Scientist: The target is a Delftia protein with an HNH endonuclease signature motif, possibly just one domain of it. The binder is a nanobody, and both chains are numbered sequentially.

Target: MKVNFHDYLSYEPETGRLTWKVTRDGRGCIAGSEVGSVKHDGRYRSFVLRYRRYYVHRVAWELVNGPIPEGLCIDHIDGNGLNNRLSNLRVVSLSLNQRNRKTPKSNKTGIPGITPHRGGFSVHCGGKYIKFTKDFFEACCIRRSAELRMGYL

Starting nanobody: QVQLVETGGGLVQAGGSLRLSCAASGNTDGILRTGWYRQAPGKQRELVAAIYSNGRINYADSVQGRFTISRDNAKNAVYLQMNSLTPEDTAVYFCNARALGDSYIARVLEYWGQGTQVTVSS

Folding the sequences together gives this model.
């Protein structure tokens, strides 16, 4: 059963701030405090809820618009993954034709810039390391966002 | 393009009920969320209720338990049943839809109806 974020979180679109509605047992879950931390690699804010990790930008978009349709990524228009104002978020399809929206489920890497590494995927674009993730779909989204920023599309 | 047409507003006594309807037409396949906002004189427009593409529903605290949003997918219509109305519910009620465009890079597009007046007399 998918978590209903509205039960736990409040989002301010004009500032990008995501806050806890409720205090929960566990670290960092105090009502009114800002949700999300920046991991060592520095690109995105994320948080844990009910033993699952979520990215702030995806959750913020969902709170406003509902579930992200299959095969779609949420991209930061200005390239700053810490700027989660709603006006800075856009939808990017992994398919170039929206009728062919598919969520990649394969661990196969035949995709440029995504390489298996230590039980996950290392993402590169333009000869630069971007990020590591254990989720193949997330790796595809990160690669697509990098392609857009670097002008490869 | 999506067009939204509201019906069902009017004058009602406190404690009474009204049912608002919002009919959507045009390119409705990309609709992510349909909902109701209201704006009272001198106040900012506020969300009242929303229904998402997966059927999940969100209500403002001020209307929880009194208002019910529902959807008829065959008619492309969304309804707001408003019970136990009070003068504080007096406002123009707007239907709102958020939808994806056709591009592989897309922003969410926002569509509004013209609004329907709800007036609750004491």
């Amino acid at each position: 059963m998918k978590v209903n974020f509205h039960d736990y979180l409040s989002y301010e679109p004009e500032t990008g701030r995501l806050t806890w509605k409720v205090t929960r047992d566990g670290r960092g879950c105090i009502a009114g405090s800002e949700v999300g931390s920046v991991k060592h690699d520095g690109r995105y804010r994320s948080f844990v809820l009910r033993y699952r990790r979520y990215y702030v930008h995806r959750v913020a978009w969902e709170l406003v618009n509902g579930p992200i349709p299959e095969g779609l990524c949420i991209d930061h228009i200005d390239g700053n993954g810490l700027n989660n104002r709603l006006s800075n978020l856009r939808v990017v399809s992994l398919s170039l034709n929206q009728r062919n929206r598919k969520t990649p489920k394969s661990n196969k890497t035949g995709i440029p810039g995504i390489t298996p590494h230590r039980g996950g995927f290392s993402v590169h674009c333009g000869g630069k390391y971007i990020k590591f993730t254990k989720d193949f779909f997330e790796a595809c989204c990160i690669r697509r966002s990098a392609e857009l920023r670097m002008g490869y599309l | 393009q999506v067009q939204l047409v509201e019906t069902g507003g009017g004058l009602v006594q406190a404690g009474g009920s009204l049912r608002l309807s919002c009919a959507a037409s045009g390119n409705t396949d990309g609709i992510l969320r349909t909902g109701w906002y209201r704006q009272a004189p001198g106040k900012q427009r506020e969300l009242v209720a929303a229904i998402y593409s997966n059927g999940r529903i969100n209500y403002a605290d001020s209307v929880q338990g009194r208002f019910t949003i529902s959807r008829d997918n065959a008619k492309n219509a969304v309804y707001l049943q408003m019970n136990s109305l009070t003068p504080e519910d007096t406002a123009v009620y707007f239907c709102n839809a958020r939808a994806l465009g056709d591009s592989y890079i897309a922003r969410v597009l926002e569509y509004w109806g013209q609004g329907t007046q709800v007036t609750v007399s004491s």

Where does it sit?

Colleague: CDR1 and CDR2 cover the target's helix end and loop from W61 to P69, with CDR2 also reaching N4 and H6. CDR3 runs along the strand from R90 to S93. All structures and outcomes here are computed, not measured.

Scientist: Mutations are in the nanobody, and the residues they touch are the target's. Take Y52I, N58M and L100F. Y52 hydrogen-bonds to H6 and the L63 backbone and lies against N65 and G66. N58 touches H6, and L100 touches V91. What's the predicted effect on binding?

Colleague: Strongly negative, with no reliable pose. Isoleucine may be a poor substitute for the flat ring at 52, though no mutation is isolated.

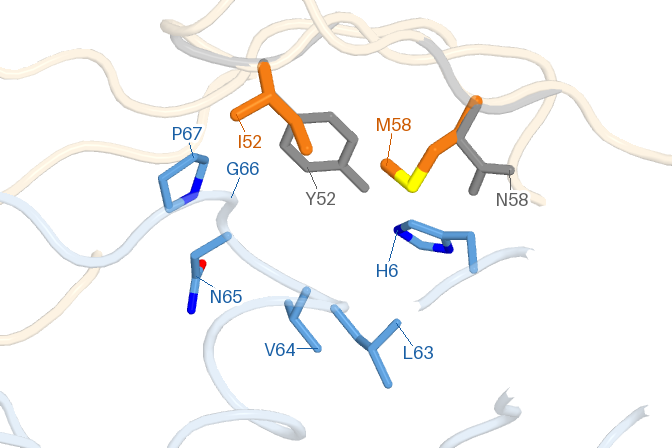
Y52I and N58M overlaid on the parent pose near target H6 and L63 to P67, with old side chains gray, new ones orange and target residues blue. These views use one predicted model apiece and draw its polar contacts as dashes; some don't hold up in repeat predictions, and the text doesn't count them.

Scientist: Does R98M, I105M, V108N hold on more tightly? R98 touches V64 and hydrogen-bonds to N65, I105 meets R90 and L148, and V108 meets W61 and N65.

Colleague: Seemingly not; its predicted grip loosens sharply and its placement is uncertain. Methionine cannot replace arginine's hydrogen bond, and asparagine may be too polar beside W61.

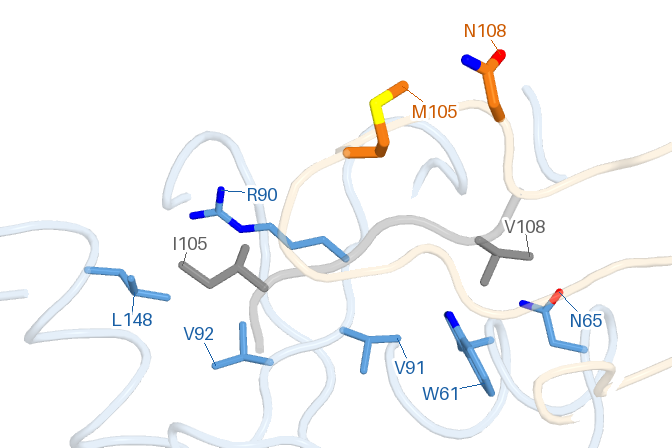
I105M and V108N overlaid on the parent pose near target W61, N65, R90 and L148.

Scientist: R33 hydrogen-bonds to the V64 backbone, beside Y52's contacts with L63, N65 and G66. Is R33T with Y52F harmful or helpful?

Colleague: Very harmful in the prediction, which finds no convincing complex. Threonine is probably too short to reach V64, but the pair can't be separated here.

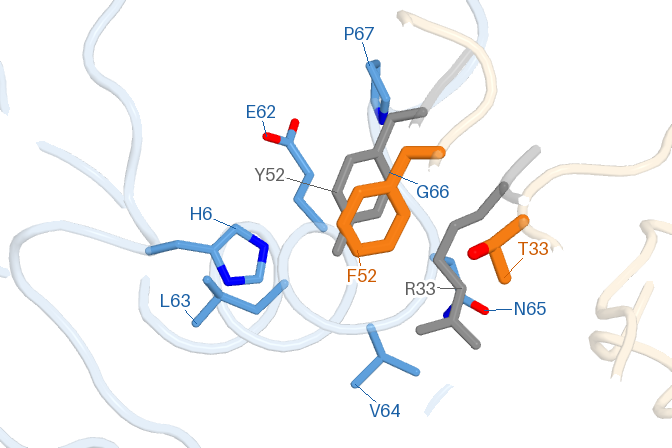
R33T and Y52F near target H6 and E62 to P67.

Scientist: R33I and I105L alter the residues facing V64 and the R90/L148 patch. Does binding improve over the parent sequence?

Colleague: No, predicted binding falls steeply, without a dependable pose. Isoleucine's side chain cannot hydrogen-bond, so losing R33 is again a suspect.

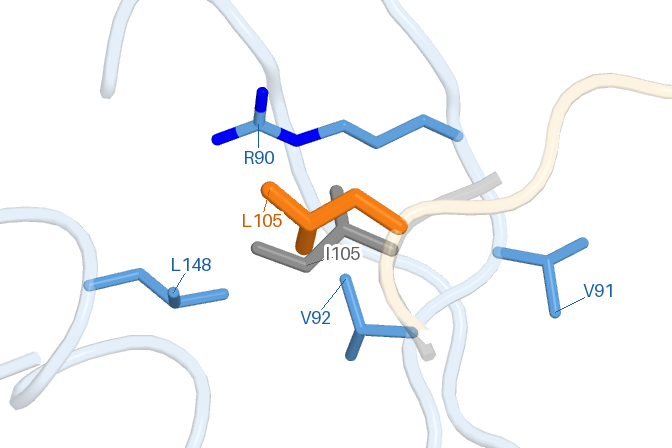
I105L near target R90, V91, V92 and L148.

Scientist: L32 rests against W61, N65 and P69, and R98 bonds to N65. Y104 pairs backbones with S93 and touches L96. What do L32G, R98K and Y104F do?

Colleague: The predicted effect is strongly negative, and docking is unresolved. Glycine removes a hydrophobic side chain, and lysine keeps arginine's charge without its hydrogen-bonding geometry. Either could matter.

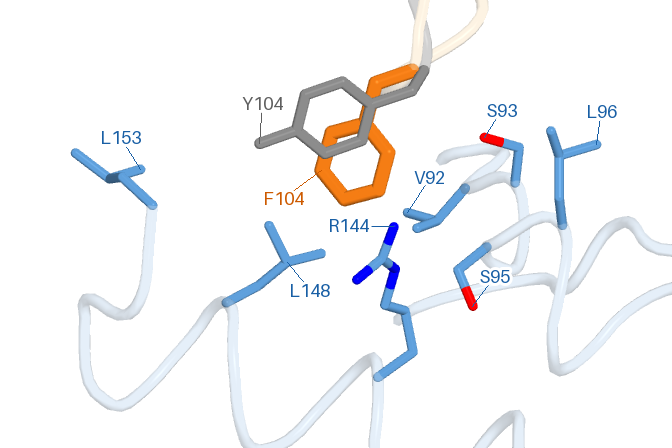
Y104F near target S93, L96, R144 and L148.

Scientist: Does R98D with Y104L, changing the partners of N65 and S93, grip more tightly?

Colleague: Seemingly not; it is modelled as far weaker, with no settled position. Aspartate shortens position 98 and reverses its charge, probably sacrificing the N65 bond.

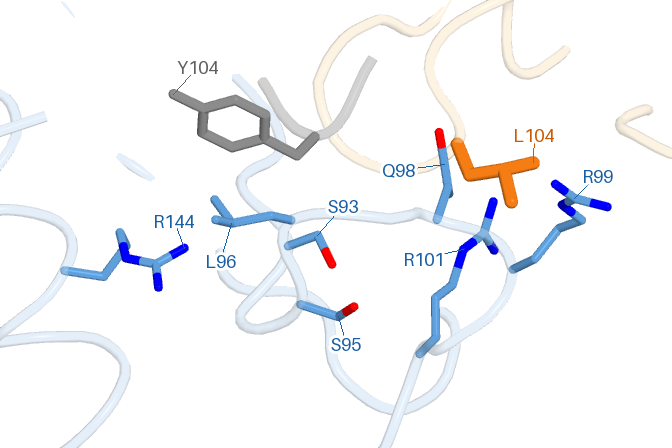
Y104L overlaid on the parent pose near target S93, L96 and R144.

Scientist: Is Y104E with I105V harmful or helpful? The old residues lie along S93 and L96, and against R90 and L148.

Colleague: Helpful, by prediction, and this mutant becomes the parent sequence. E104 keeps the S93 backbone pairing and forms a salt bridge with R144. V105 retains R90 and L148 and adds V92, while the nanobody's R107 now touches I77. Charge pairing and a compact, strand-friendly valine may both contribute.

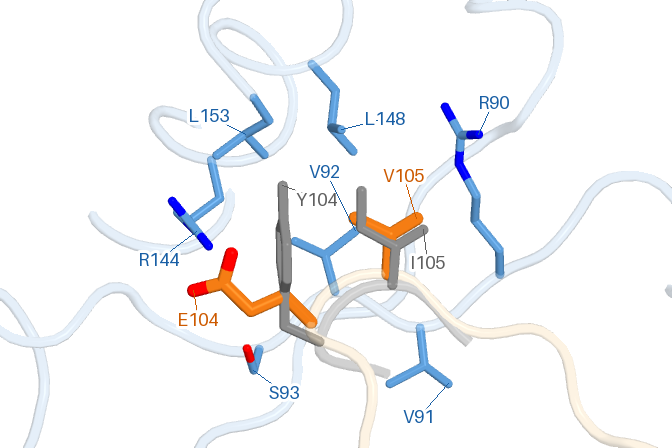
Y104E and I105V near target R90 to S93, R144 and L148.

Scientist: E104 bridges to R144, and A106 pairs backbones with V91. Does E104F with A106V improve on that parent?

Colleague: No, computed binding drops sharply and no trustworthy pose emerges. Phenylalanine cannot form the salt bridge, and valine may crowd the paired strands.

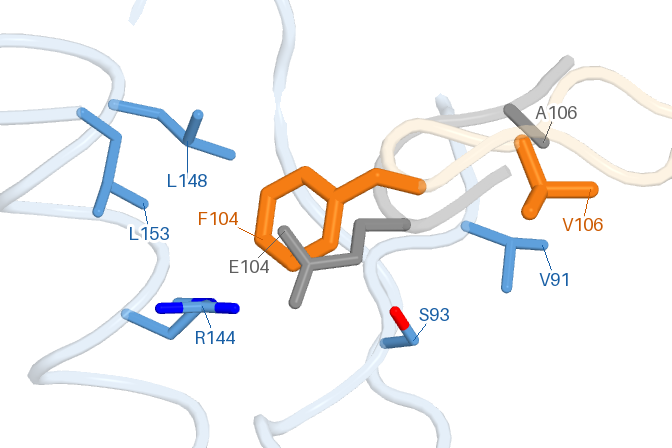
E104F and A106V near target V91, S93 and R144.

Scientist: R33 bonds to V64, L100 touches V91, and R107 touches I77 and bonds to the S87 backbone. What's the effect of R33Y, L100Y and R107E?

Colleague: Strongly negative in the model, with the arrangement left unclear. Both arginines probably donate hydrogen bonds to backbone carbonyls, something glutamate in particular cannot do.

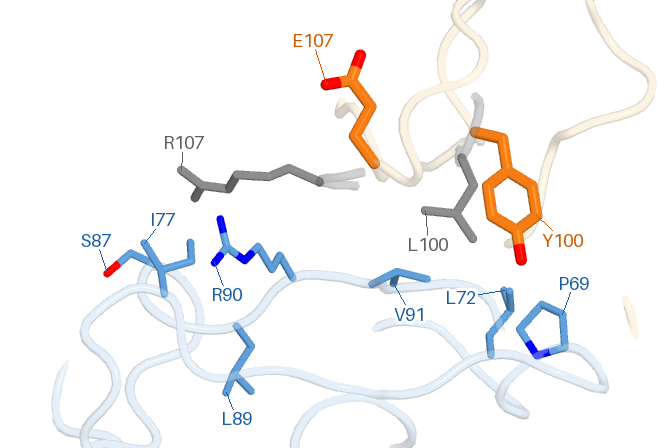
R107E and L100Y overlaid on the parent pose near target I77, S87 and V91.

Scientist: R56 leans on N4, and E104 engages S93 and R144. Does R56K with E104G hold on more tightly?

Colleague: Seemingly not; the predicted grip is much looser. K56 gains a hydrogen bond to the V3 backbone, but G104 loses the salt bridge and only grazes S93. The nanobody's R107 also lets go of I77 and S87. Flexible glycine may unsettle that whole stretch of CDR3.

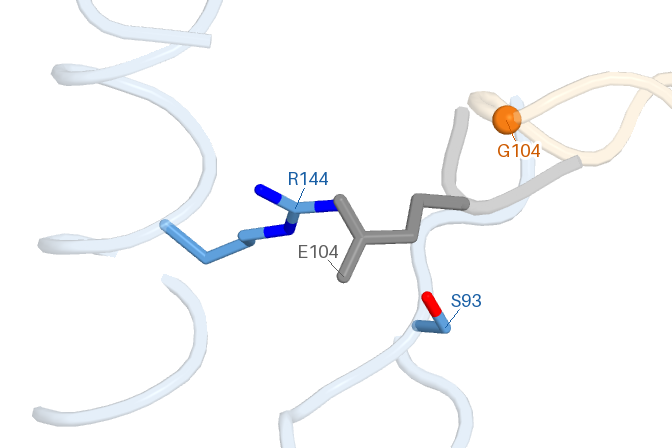
E104G near target S93 and R144.

Scientist: Are L32F, Y52R and L100F harmful or helpful? L32 meets W61, N65 and P69, Y52 meets L63, N65 and G66, and L100 meets V91.

Colleague: Very harmful, as predicted, leaving no credible docking. Phenylalanines may be too bulky for the leucine sites, and arginine removes the ring over G66.

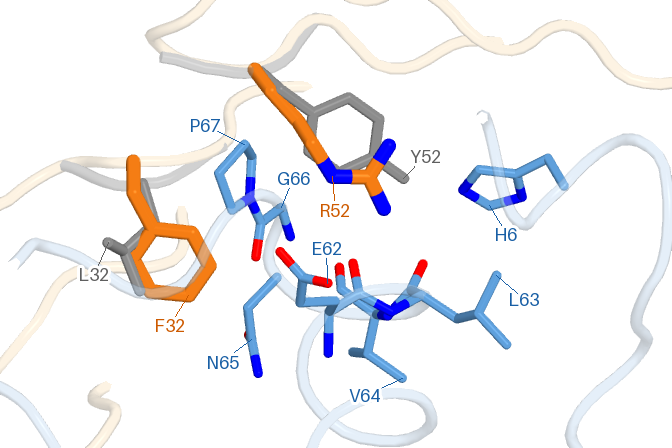
Y52R and L32F overlaid on the parent pose near target H6 and E62 to P67.

Scientist: R33Y, R56G and L100F replace the partners of V64, N4 and V91. Is binding better than the parent's?

Colleague: No, it is expected to be far worse, and the pose is undetermined. Losing the arginines or enlarging L100 could each be responsible.

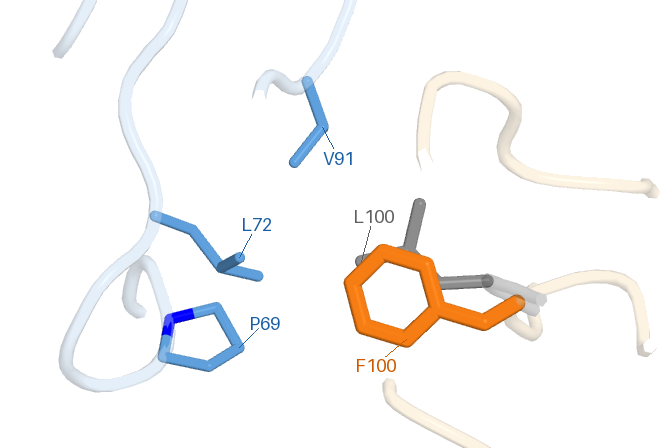
L100F near target P69, L72 and V91.

Scientist: N54 touches P67, and R98 engages V64 and N65. What's the effect of N54S with R98P?

Colleague: Strongly negative by prediction, with no clear binding mode. Proline cannot donate the bond to N65 and may distort the base of CDR3.

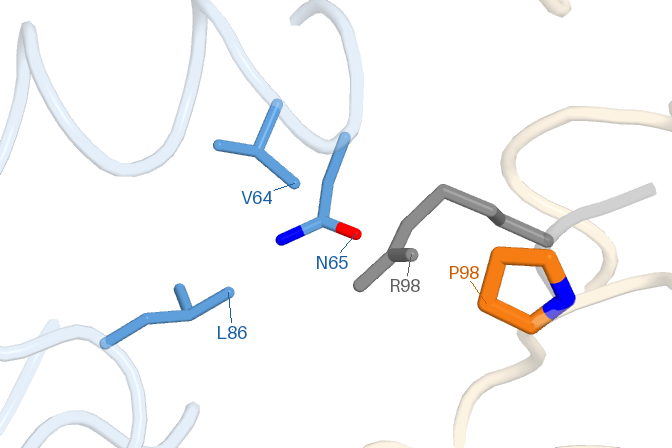
R98P near target V64, N65 and L86.

Scientist: In this parent, Y52 bonds to the L63 backbone and covers N65 and G66. I57 has no lasting contact, and N58 only brushes H6. Does Y52F, I57T, N58R grip more tightly?

Colleague: Seemingly yes; predicted binding improves, and this becomes the parent sequence. F52 gives up the L63 bond but still covers N65 and G66. R58 lies against H6 and hydrogen-bonds to it, while T57 makes no lasting contact. Arginine's reach plausibly helps, though it isn't isolated. The hydroxyl at 52 looks dispensable here, which points to R33T in the earlier mutant containing Y52F.

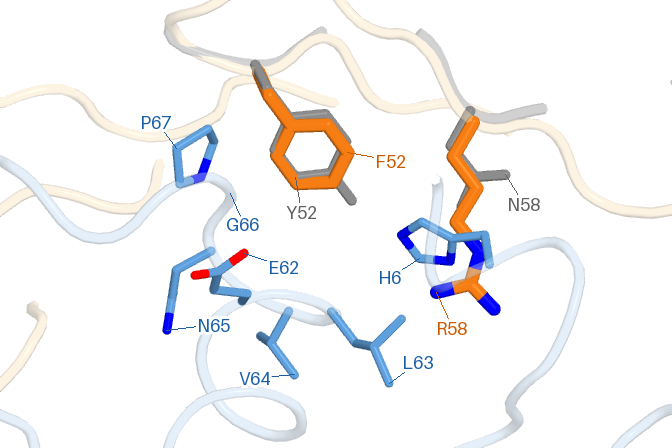
Y52F and N58R near target H6 and L63 to G66.

Scientist: L32 sits against W61, N65 and P69, S53 skims P67, and R58 bonds to H6. Are L32M, S53D and R58F harmful or helpful?

Colleague: Very harmful in the model, which cannot place the nanobody reliably. Phenylalanine forfeits the H6 hydrogen bond, and aspartate may be unwelcome beside nonpolar P67.

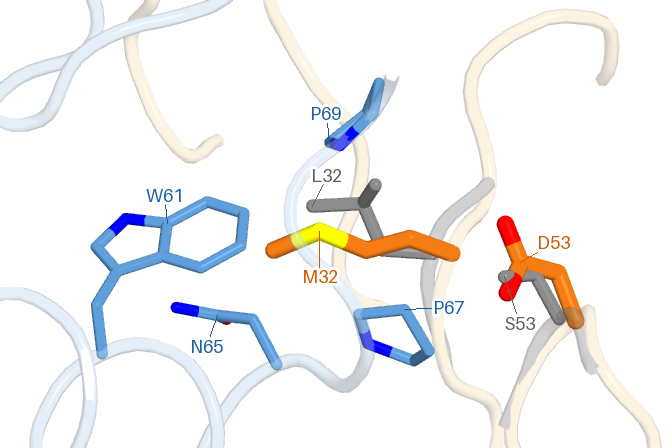
L32M and S53D overlaid on the parent pose near target W61, N65, P67 and P69.

Scientist: R33 bonds to V64, R56 touches N4, and L109 has no regular partner. Does R33A, R56D, L109D improve binding?

Colleague: No, predicted binding declines greatly, with no firm pose. Alanine cannot reach V64, and aspartate may be too short for N4.

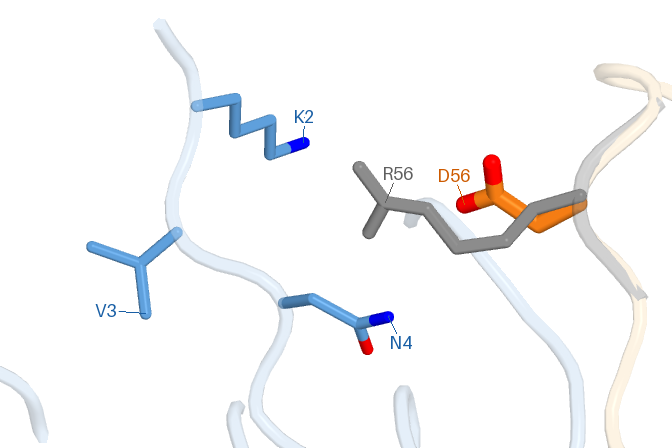
R56D overlaid on the parent pose near target K2, V3 and N4.

Scientist: F52 covers N65 and G66, R56 touches N4, and R58 holds H6. What do F52L, R56S and R58N do?

Colleague: The computed effect is strongly negative, and no persuasive complex forms. All three side chains shrink, so CDR2 probably loses both its flat contact and its reach.

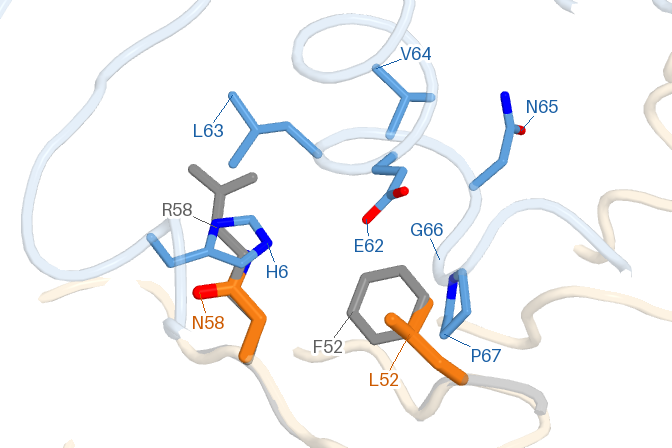
F52L and R58N overlaid on the parent pose near target H6, N65 and G66.

Scientist: S53 only skims P67, and L109 makes no lasting contact. Does S53W with L109E hold on more tightly?

Colleague: Seemingly not; its predicted grip stays similar, so the parent is kept. W53 lies against P67 and P69 and hydrogen-bonds to the P67 backbone, while E109 finds no steady partner. The contacts don't explain the lack of gain.

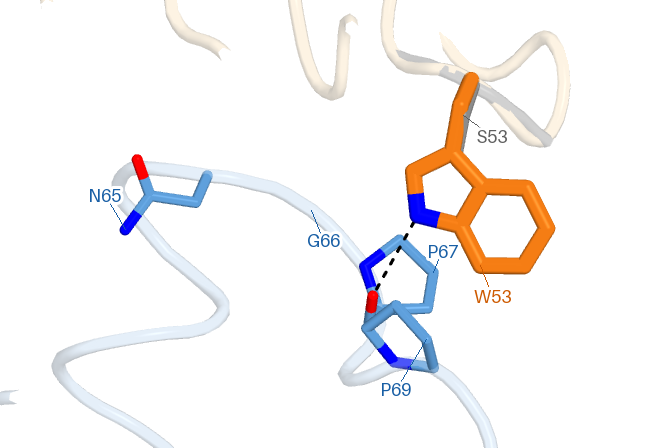
S53W near target N65, G66, P67 and P69.

Scientist: Which design is best overall?

Colleague: The one carrying Y52F, I57T, N58R, Y104E and I105V. It is predicted to bind far better than the start, though its modelled interface is only moderately confident.

Final nanobody: QVQLVETGGGLVQAGGSLRLSCAASGNTDGILRTGWYRQAPGKQRELVAAIFSNGRTRYADSVQGRFTISRDNAKNAVYLQMNSLTPEDTAVYFCNARALGDSEVARVLEYWGQGTQVTVSS

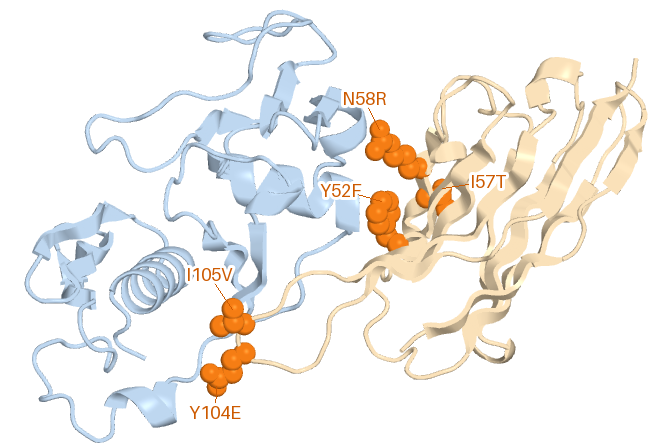
The final complex, with the target pale blue, the nanobody pale orange and side chains that differ from the start as orange spheres.

Scientist: So what does this target want from a binder?

Colleague: Along the target's strand, the predictions favor CDR3 backbone pairing with V91 and S93, glutamate at 104 facing R144, valine at 105 against V92 and L148, and a small residue at 106. Around W61 to P69, they favor an aromatic ring at 52, hydrophobic L32 and V108, and arginines at 33 and 98 bonding to V64 and N65. They also favor R58 reaching H6, with R56 beside N4 and R107 against I77.

They disfavor replacing those arginines, removing the ring at 52, putting an aromatic at 100 or putting glycine at 104. Every mutant combines mutations, so each of these single-position preferences is an inference.